The target is a DUF1499 domain-containing protein from Flavobacteriales.

Target sequence: MPNDLGVSSDGQLKLPPSTPNCISSQASIEDKEHYMQPWTYDDPKETMQKLVQCIDEFGDTEIILSEDNYIQAVFTTGWMRWKDDVEFYLDSTNKLVHFRSASRIGYGDHGVNRKRMERLKELYNN

Starting minibinder sequence: QNYPFAKYFSDEELKEMFIKLFAEFLKRNGKGGKSEEEAQEILEKILEDKSPEERMALLVALIKKLAAQ

Backbone model:
Amino acid sequence: MPNDLGVSSDGQLKLPPSTPNCISSQASIEDKEHYMQPWTYDDPKETMQKLVQCIDEFGDTEIILSEDNYIQAVFTTGWMRWKDDVEFYLDSTNKLVHFRSASRIGYGDHGVNRKRMERLKELYNN
Amino acid sequence: QNYPFAKYFSDEELKEMFIKLFAEFLKRNGKGGKSEEEAQEILEKILEDKSPEERMALLVALIKKLAAQ
Repeated sequence: MPNDLGVSSDGQLKLPPSTPNCISSQASIEDKEHYMQPWTYDDPKETMQKLVQCIDEFGDTEIILSEDNYIQAVFTTGWMRWKDDVEFYLDSTNKLVHFRSASRIGYGDHGVNRKRMERLKELYNN
Repeated sequence: QNYPFAKYFSDEELKEMFIKLFAEFLKRNGKGGKSEEEAQEILEKILEDKSPEERMALLVALIKKLAAQ
């Protein structure tokens, strides 16, 4: 049972593993393999509703947990039907949408997690 | 070890490999060859309820069977 998900009391999603199959907005900016810039938000309730909408529009997804400032979802991808874990966390101090998108299996992901977050950002900004 | 050779191939490469190897398997063990489209249809029915881990195990088993022939 994977215990590498969730948000700490300090508002931190888990750090990415050493493998290049994870995208994190909380990785070091210099860690170009894992880092992607967080998004911004104004109203937390509207933002959480928008995130759920974006996940649903993306397709082949299941929301596992949805709290006032945290979402955990599973994305199914590819012909092999790989399962990837996607999390969102709303940082109220800096008004940032943090995220982590990670493959459960494999060393590399051939860019799937980064492409996913790019597509979700496009949906989020519409 | 989770998936030694899976980390070297994309999803599309694994799909193509599986279908081509399965079509060859059907040819060697059936009354005639199947097109890749026919093999894909049969394979997808076999795989319908399988997890990614189970699909990888079946691909490895298929590779081993063909290598032994």

All complexes here are modeled, so every contact and binding outcome is a prediction rather than a measurement.

## Variant 1: position 11

Aspartate 11, in the binder's second helix, is mutated to glutamate. The aspartate lies against the target's Gly78 and Trp79 and hydrogen-bonds to Trp82 and the backbone of Trp79 and Met80.

Predicted affinity is lower, so the starting design remains the reference. The model cannot place this variant reliably. Glutamate keeps the charge, but its extra methylene probably makes those hydrogen bonds harder to align.

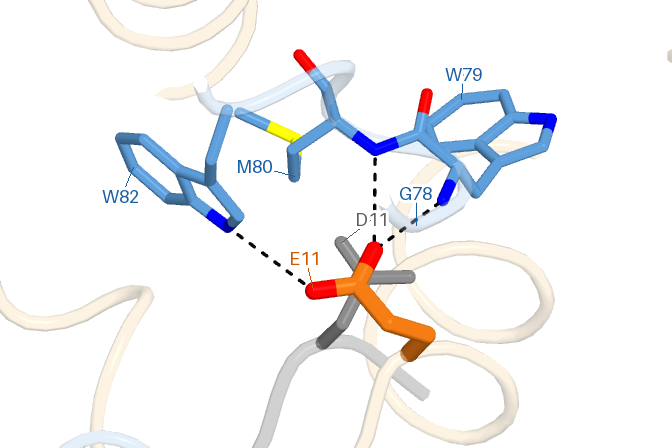
Aspartate 11 to glutamate near target Gly78, Trp79, Met80 and Trp82, with the old side chain gray, the new one orange and target residues blue. These views use one predicted model apiece and draw its polar contacts as dashes; the description keeps to bonds found in a majority of the models.

## Variant 2: positions 51 and 52

Serine 51 becomes glutamine and proline 52 becomes alanine. The serine, in a loop, has no lasting target contact, while the proline, in helix 4, rests on the target's Arg81 and Trp82.

The pair is predicted to stabilize the complex and enters the reference. Gln51 hydrogen-bonds to target Arg81 and Lys83. Ala52 still touches Trp82 and forms backbone hydrogen bonds with Met80 and Arg81. Glutamine's reach and the backbone NH that proline lacks could both help.

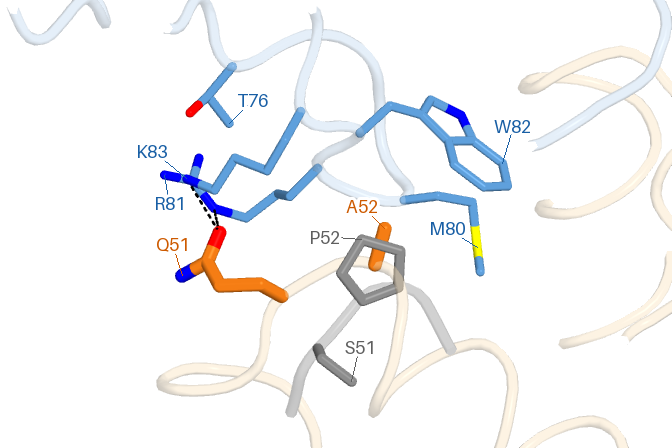
Serine 51 to glutamine and proline 52 to alanine, beside target Met80, Arg81, Trp82 and Lys83.

## Variant 3: positions 7 and 14

Lysine 7 in helix 1 changes to methionine, and leucine 14 in helix 2 to tryptophan. The lysine contacts target Tyr107, and the leucine contacts Met80 and Trp82.

Predicted affinity rises, and both mutations are kept. Met7 lies against target Ile105 and Gly106, the binder's Tyr8 picks up Tyr107, and Trp14 keeps the leucine's partners. More nonpolar surface plausibly suits both patches, though the two contributions cannot be separated.

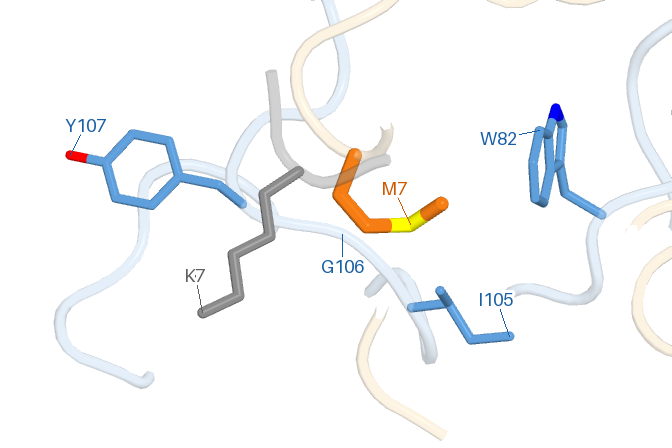
Lysine 7 to methionine, with target Trp82, Ile105, Gly106 and Tyr107.

## Variant 4: position 11

Aspartate 11 goes to glutamate in this new background, where the aspartate hydrogen-bonds to target Trp79, Met80 and Trp82 and nestles against Gly78 and both tryptophans.

Predicted affinity falls sharply, and the reference stands. Glu11 keeps the hydrogen bonds but loses the packing against both tryptophans, and the binder's Met7 leaves target Ile105. The longer side chain seems to make its bonds at the expense of a close fit.

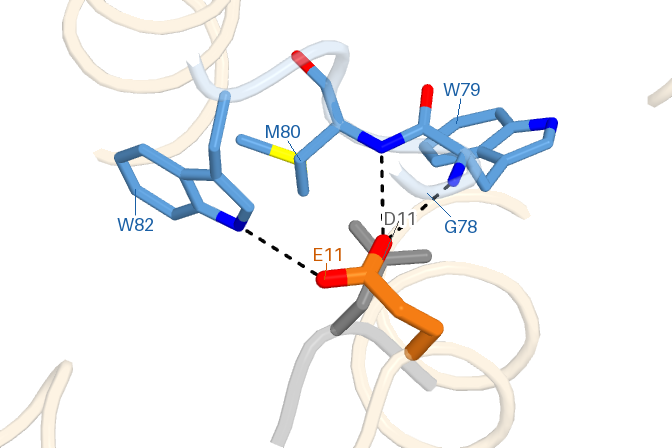
Aspartate 11 to glutamate among target Gly78, Trp79, Met80 and Trp82.

## Variant 5: position 9

Phenylalanine 9, a binder loop residue that only grazes target His110, is replaced by leucine.

The variant scores above the reference and takes its place. Leu9 is just as peripheral, and the binder's Gln51 loses some contact with target Arg81, so the contacts do not explain the gain.

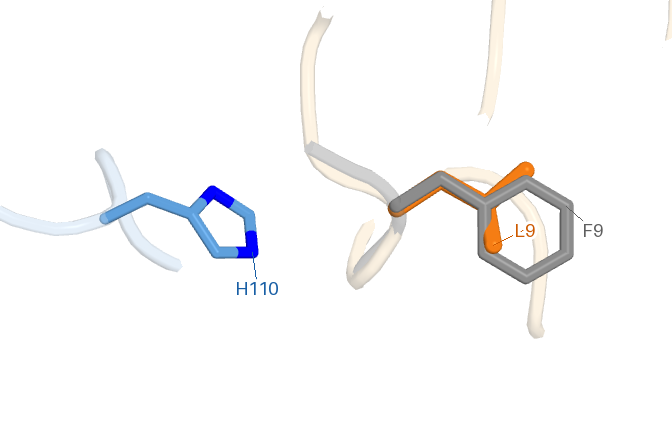
Phenylalanine 9 to leucine near target His110.

## Variant 6: positions 7 and 8

Methionine 7 becomes glutamate and tyrosine 8 becomes phenylalanine. Met7 covers target Ile105 and Gly106 and shares a backbone hydrogen bond with Tyr107. Tyr8 leans on Tyr107, and its backbone bonds to His110.

The pair is predicted to destabilize the complex and is dropped. Phe8 preserves the tyrosine's contacts, whereas Glu7 merely brushes target Tyr107. A charge on this nonpolar patch is the likelier culprit.

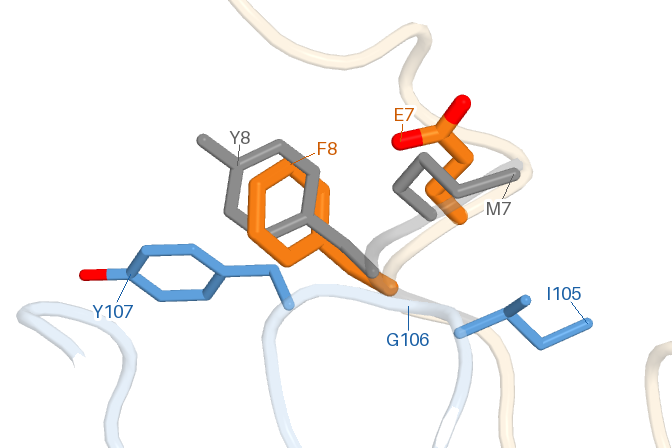
Methionine 7 to glutamate and tyrosine 8 to phenylalanine, by target Ile105, Gly106 and Tyr107.

## Variant 7: position 9

Leucine 9, in marginal contact with target His110, is mutated to isoleucine.

Predicted affinity is much lower, so leucine stays. Ile9 hardly meets the target either, but the binder's Met7 loses Ile105 and Tyr8 loses its bond to His110. Branching at the beta carbon, which leucine and phenylalanine both lack, may distort the backbone holding these neighbors.

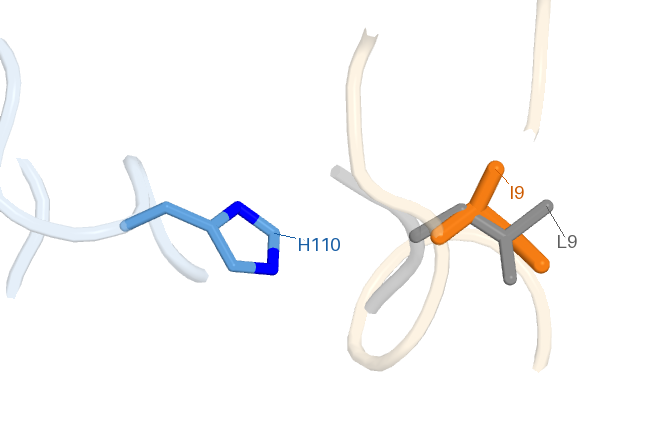
Leucine 9 to isoleucine near target His110.

## Variant 8: position 11

Aspartate 11 changes to glutamate, now alongside the binder's Leu9. The aspartate still bonds to target Trp82 and the Trp79 and Met80 backbone.

This variant scores far below the reference and is discarded. No dependable binding mode emerges, again suggesting that the site is sensitive to side-chain length.

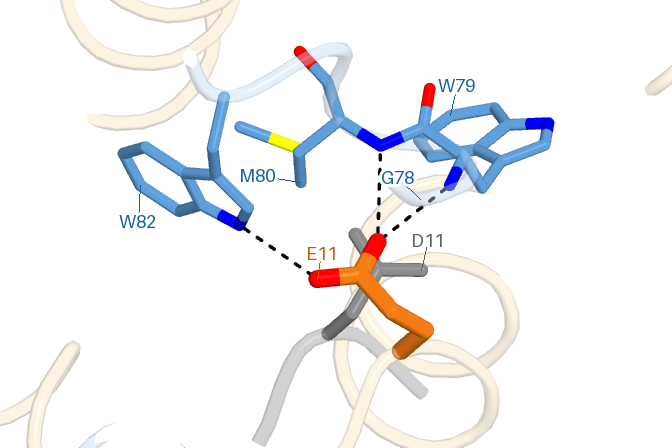
Aspartate 11 to glutamate, shown with target Gly78, Trp79, Met80 and Trp82.

## Variant 9: position 15

Lysine 15, which lies along target Trp79 from helix 2, becomes arginine.

Predicted affinity falls, and lysine is retained. Arg15 touches the same tryptophan, leaving no clear explanation in the contacts, though its bulkier tip may fit less comfortably.

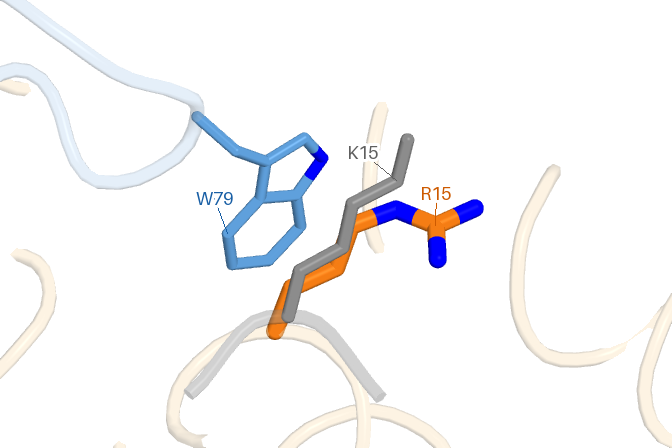
Lysine 15 to arginine beside target Trp79.

## Variant 10: position 6

Alanine 6 in helix 1, with no persistent target contact, is mutated to methionine.

Predicted affinity is higher, making this the reference. Met6 also stays off the target. Elsewhere, the binder's Gln51 regains packing with Arg81 while its Tyr3 loses Tyr107. Any benefit is presumably indirect, perhaps through the seating of helix 1.

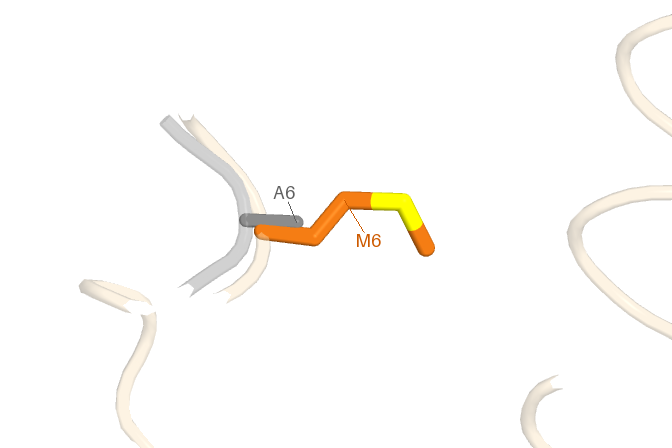
Alanine 6 to methionine, with no target residue close enough to draw.

## Variant 11: position 47

Leucine 47, which contacts target Trp79 from helix 3, is replaced by methionine.

Predicted affinity is essentially unchanged, and the reference keeps leucine. Met47 meets the same ring, so either nonpolar side chain appears adequate.

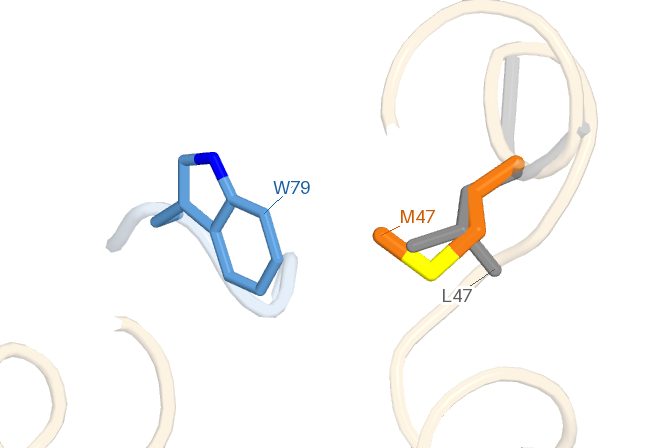
Leucine 47 to methionine beside target Trp79.

## Variant 12: positions 52 and 53

Alanine 52 and glutamate 53 both become arginine. Ala52 touches target Trp82 and makes backbone bonds with Met80 and Arg81, while Glu53 only skims Ile105.

The pair is predicted to destabilize the complex severely and is rejected. The model finds no convincing arrangement. Crowding at position 52 and added positive charge near the target's Arg81, Lys83 and Arg104 are both plausible causes.

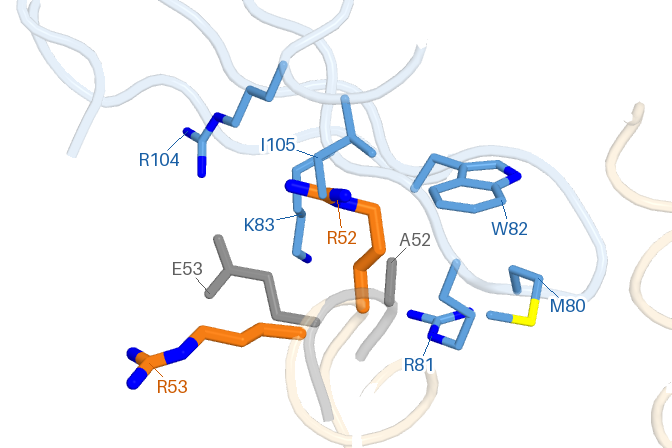
Alanine 52 and glutamate 53 to arginine, laid onto the earlier design's pose near target Arg81, Trp82, Lys83, Arg104 and Ile105.

## Variant 13: positions 7 and 55

Methionine 7 goes to serine and arginine 55 to tryptophan. Met7 contacts the target from Ile105 to Tyr107. Arg55, in helix 4, bonds to the target's Trp79 backbone and lies against Met80 and the similarly charged Arg81.

Predicted affinity falls steeply, and neither mutation is kept. Ser7 contacts target Gly106 through Gly108 and His110 but misses Ile105. Trp55 touches Trp79 and Met80, bonding to the latter's backbone. The binder's Leu47 loses Trp79 and its Gln51 loses Arg81. Lost nonpolar cover or the ring's bulk may outweigh any relief from charge repulsion.

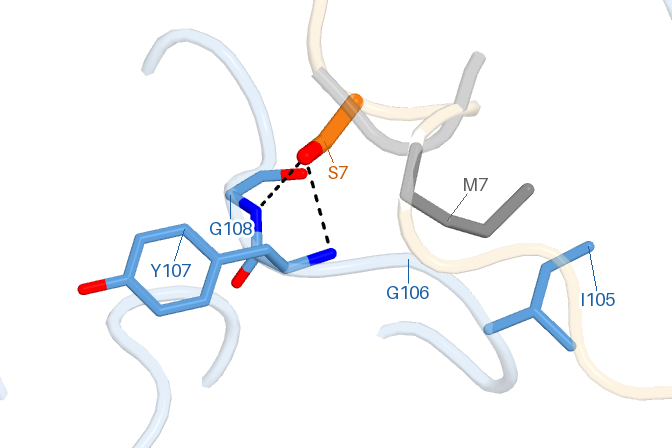
Methionine 7 to serine, with target Ile105, Gly106, Tyr107 and Gly108.

## Variant 14: positions 8 and 11

Tyrosine 8 becomes arginine and aspartate 11 becomes tyrosine. Tyr8 contacts target Tyr107 and His110, and Asp11 hydrogen-bonds to Trp79, Met80 and Trp82.

The variant scores far below the reference and is set aside. Its placement on the target is uncertain. A tyrosine ring probably cannot reproduce the aspartate's compact bonding, though Arg8 may contribute too.

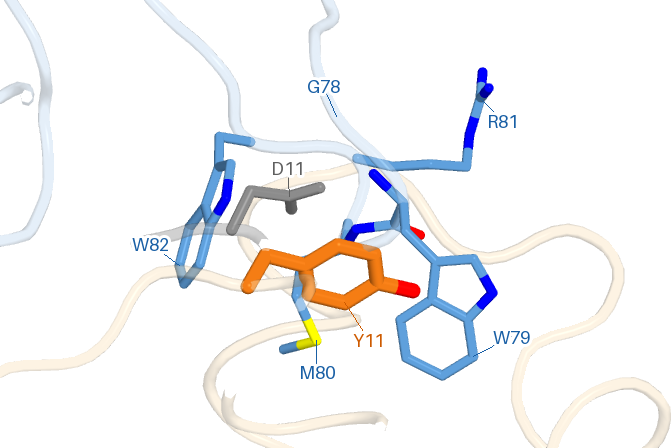
Aspartate 11 to tyrosine, laid onto the earlier design's pose by target Gly78 through Trp82.

## Variant 15: position 8

Tyrosine 8 alone changes to phenylalanine. Its ring meets target Tyr107, and its backbone bonds to His110.

Predicted affinity holds about level, leaving the reference as it is. Phe8 keeps both interactions, so the hydroxyl looks dispensable. This also points to Glu7 as the problem in variant 6.

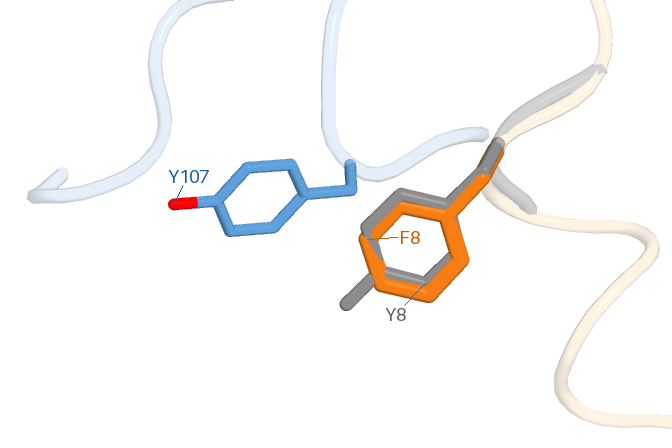
Tyrosine 8 to phenylalanine beside target Tyr107.

## Variant 16: positions 11 and 52

Aspartate 11 becomes glutamate and alanine 52 becomes valine. Both original residues touch target Trp82 and hydrogen-bond to the backbone around Met80.

Predicted affinity is far lower, and the pair is dropped. Glu11 loses its Met80 bond and its packing against both target tryptophans. Val52 touches Arg81 and Trp82 but lacks alanine's backbone bonds, and the binder's Met7 and Tyr8 also lose contacts. Extra bulk may push the binder away, but glutamate is unfavorable alone, so valine's share is unknown.

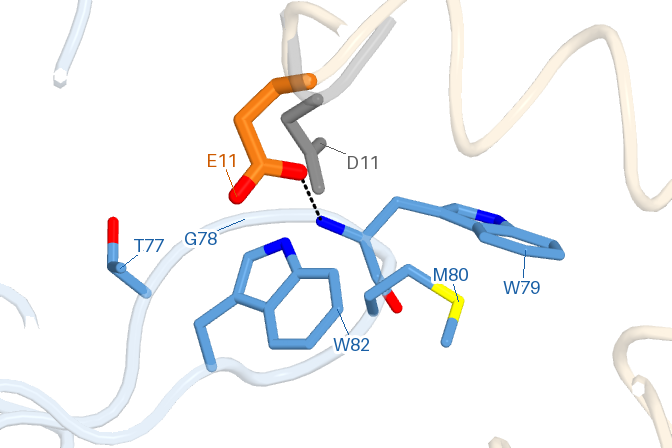
Aspartate 11 to glutamate near target Thr77, Gly78, Trp79, Met80 and Trp82.

## The resulting design

The best design is variant 10, which carries Met6, Met7, Leu9, Trp14, Gln51 and Ala52. Its predicted affinity is far higher than the starting design's, and its interface is modeled with confidence.

Final sequence: QNYPFMMYLSDEEWKEMFIKLFAEFLKRNGKGGKSEEEAQEILEKILEDKQAEERMALLVALIKKLAAQ

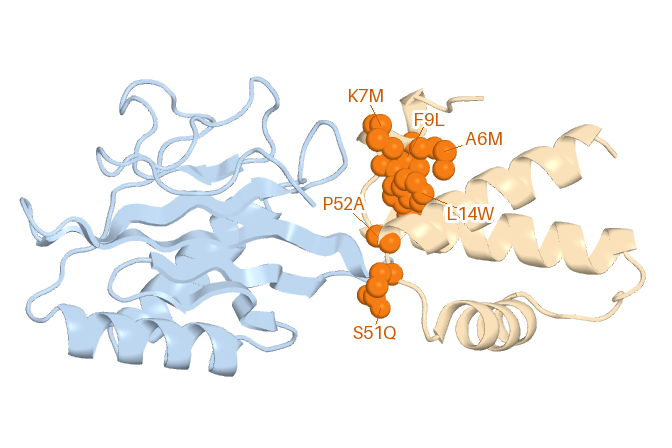
The final complex, with the target pale blue, the binder pale orange and side chains that differ from the start as orange spheres.

The predictions favor a binder that grips the target from Gly78 to Lys83. Asp11 supplies short-reach hydrogen bonds, while the binder's Lys15, Phe18, Leu43, Glu44 and Leu47 surround target Trp79, with methionine tolerated at 47. A large nonpolar Trp14 covers target Met80 and Trp82. Polar Gln51 and small Ala52, favored as a pair, bond along Met80 to Lys83, and Arg55 bonds to the Trp79 backbone.

At the target's second patch, Ile105 to His110, the models prefer nonpolar methionine at binder position 7 and accept either aromatic ring tried at 8. Met6 and Leu9 seem to help indirectly.

The predictions argue against lengthening Asp11, isoleucine at 9, arginine at 15 and probably a negative charge at 7. Larger residues at 52 and tryptophan at 55 are also suspect, though they appear only alongside other mutations.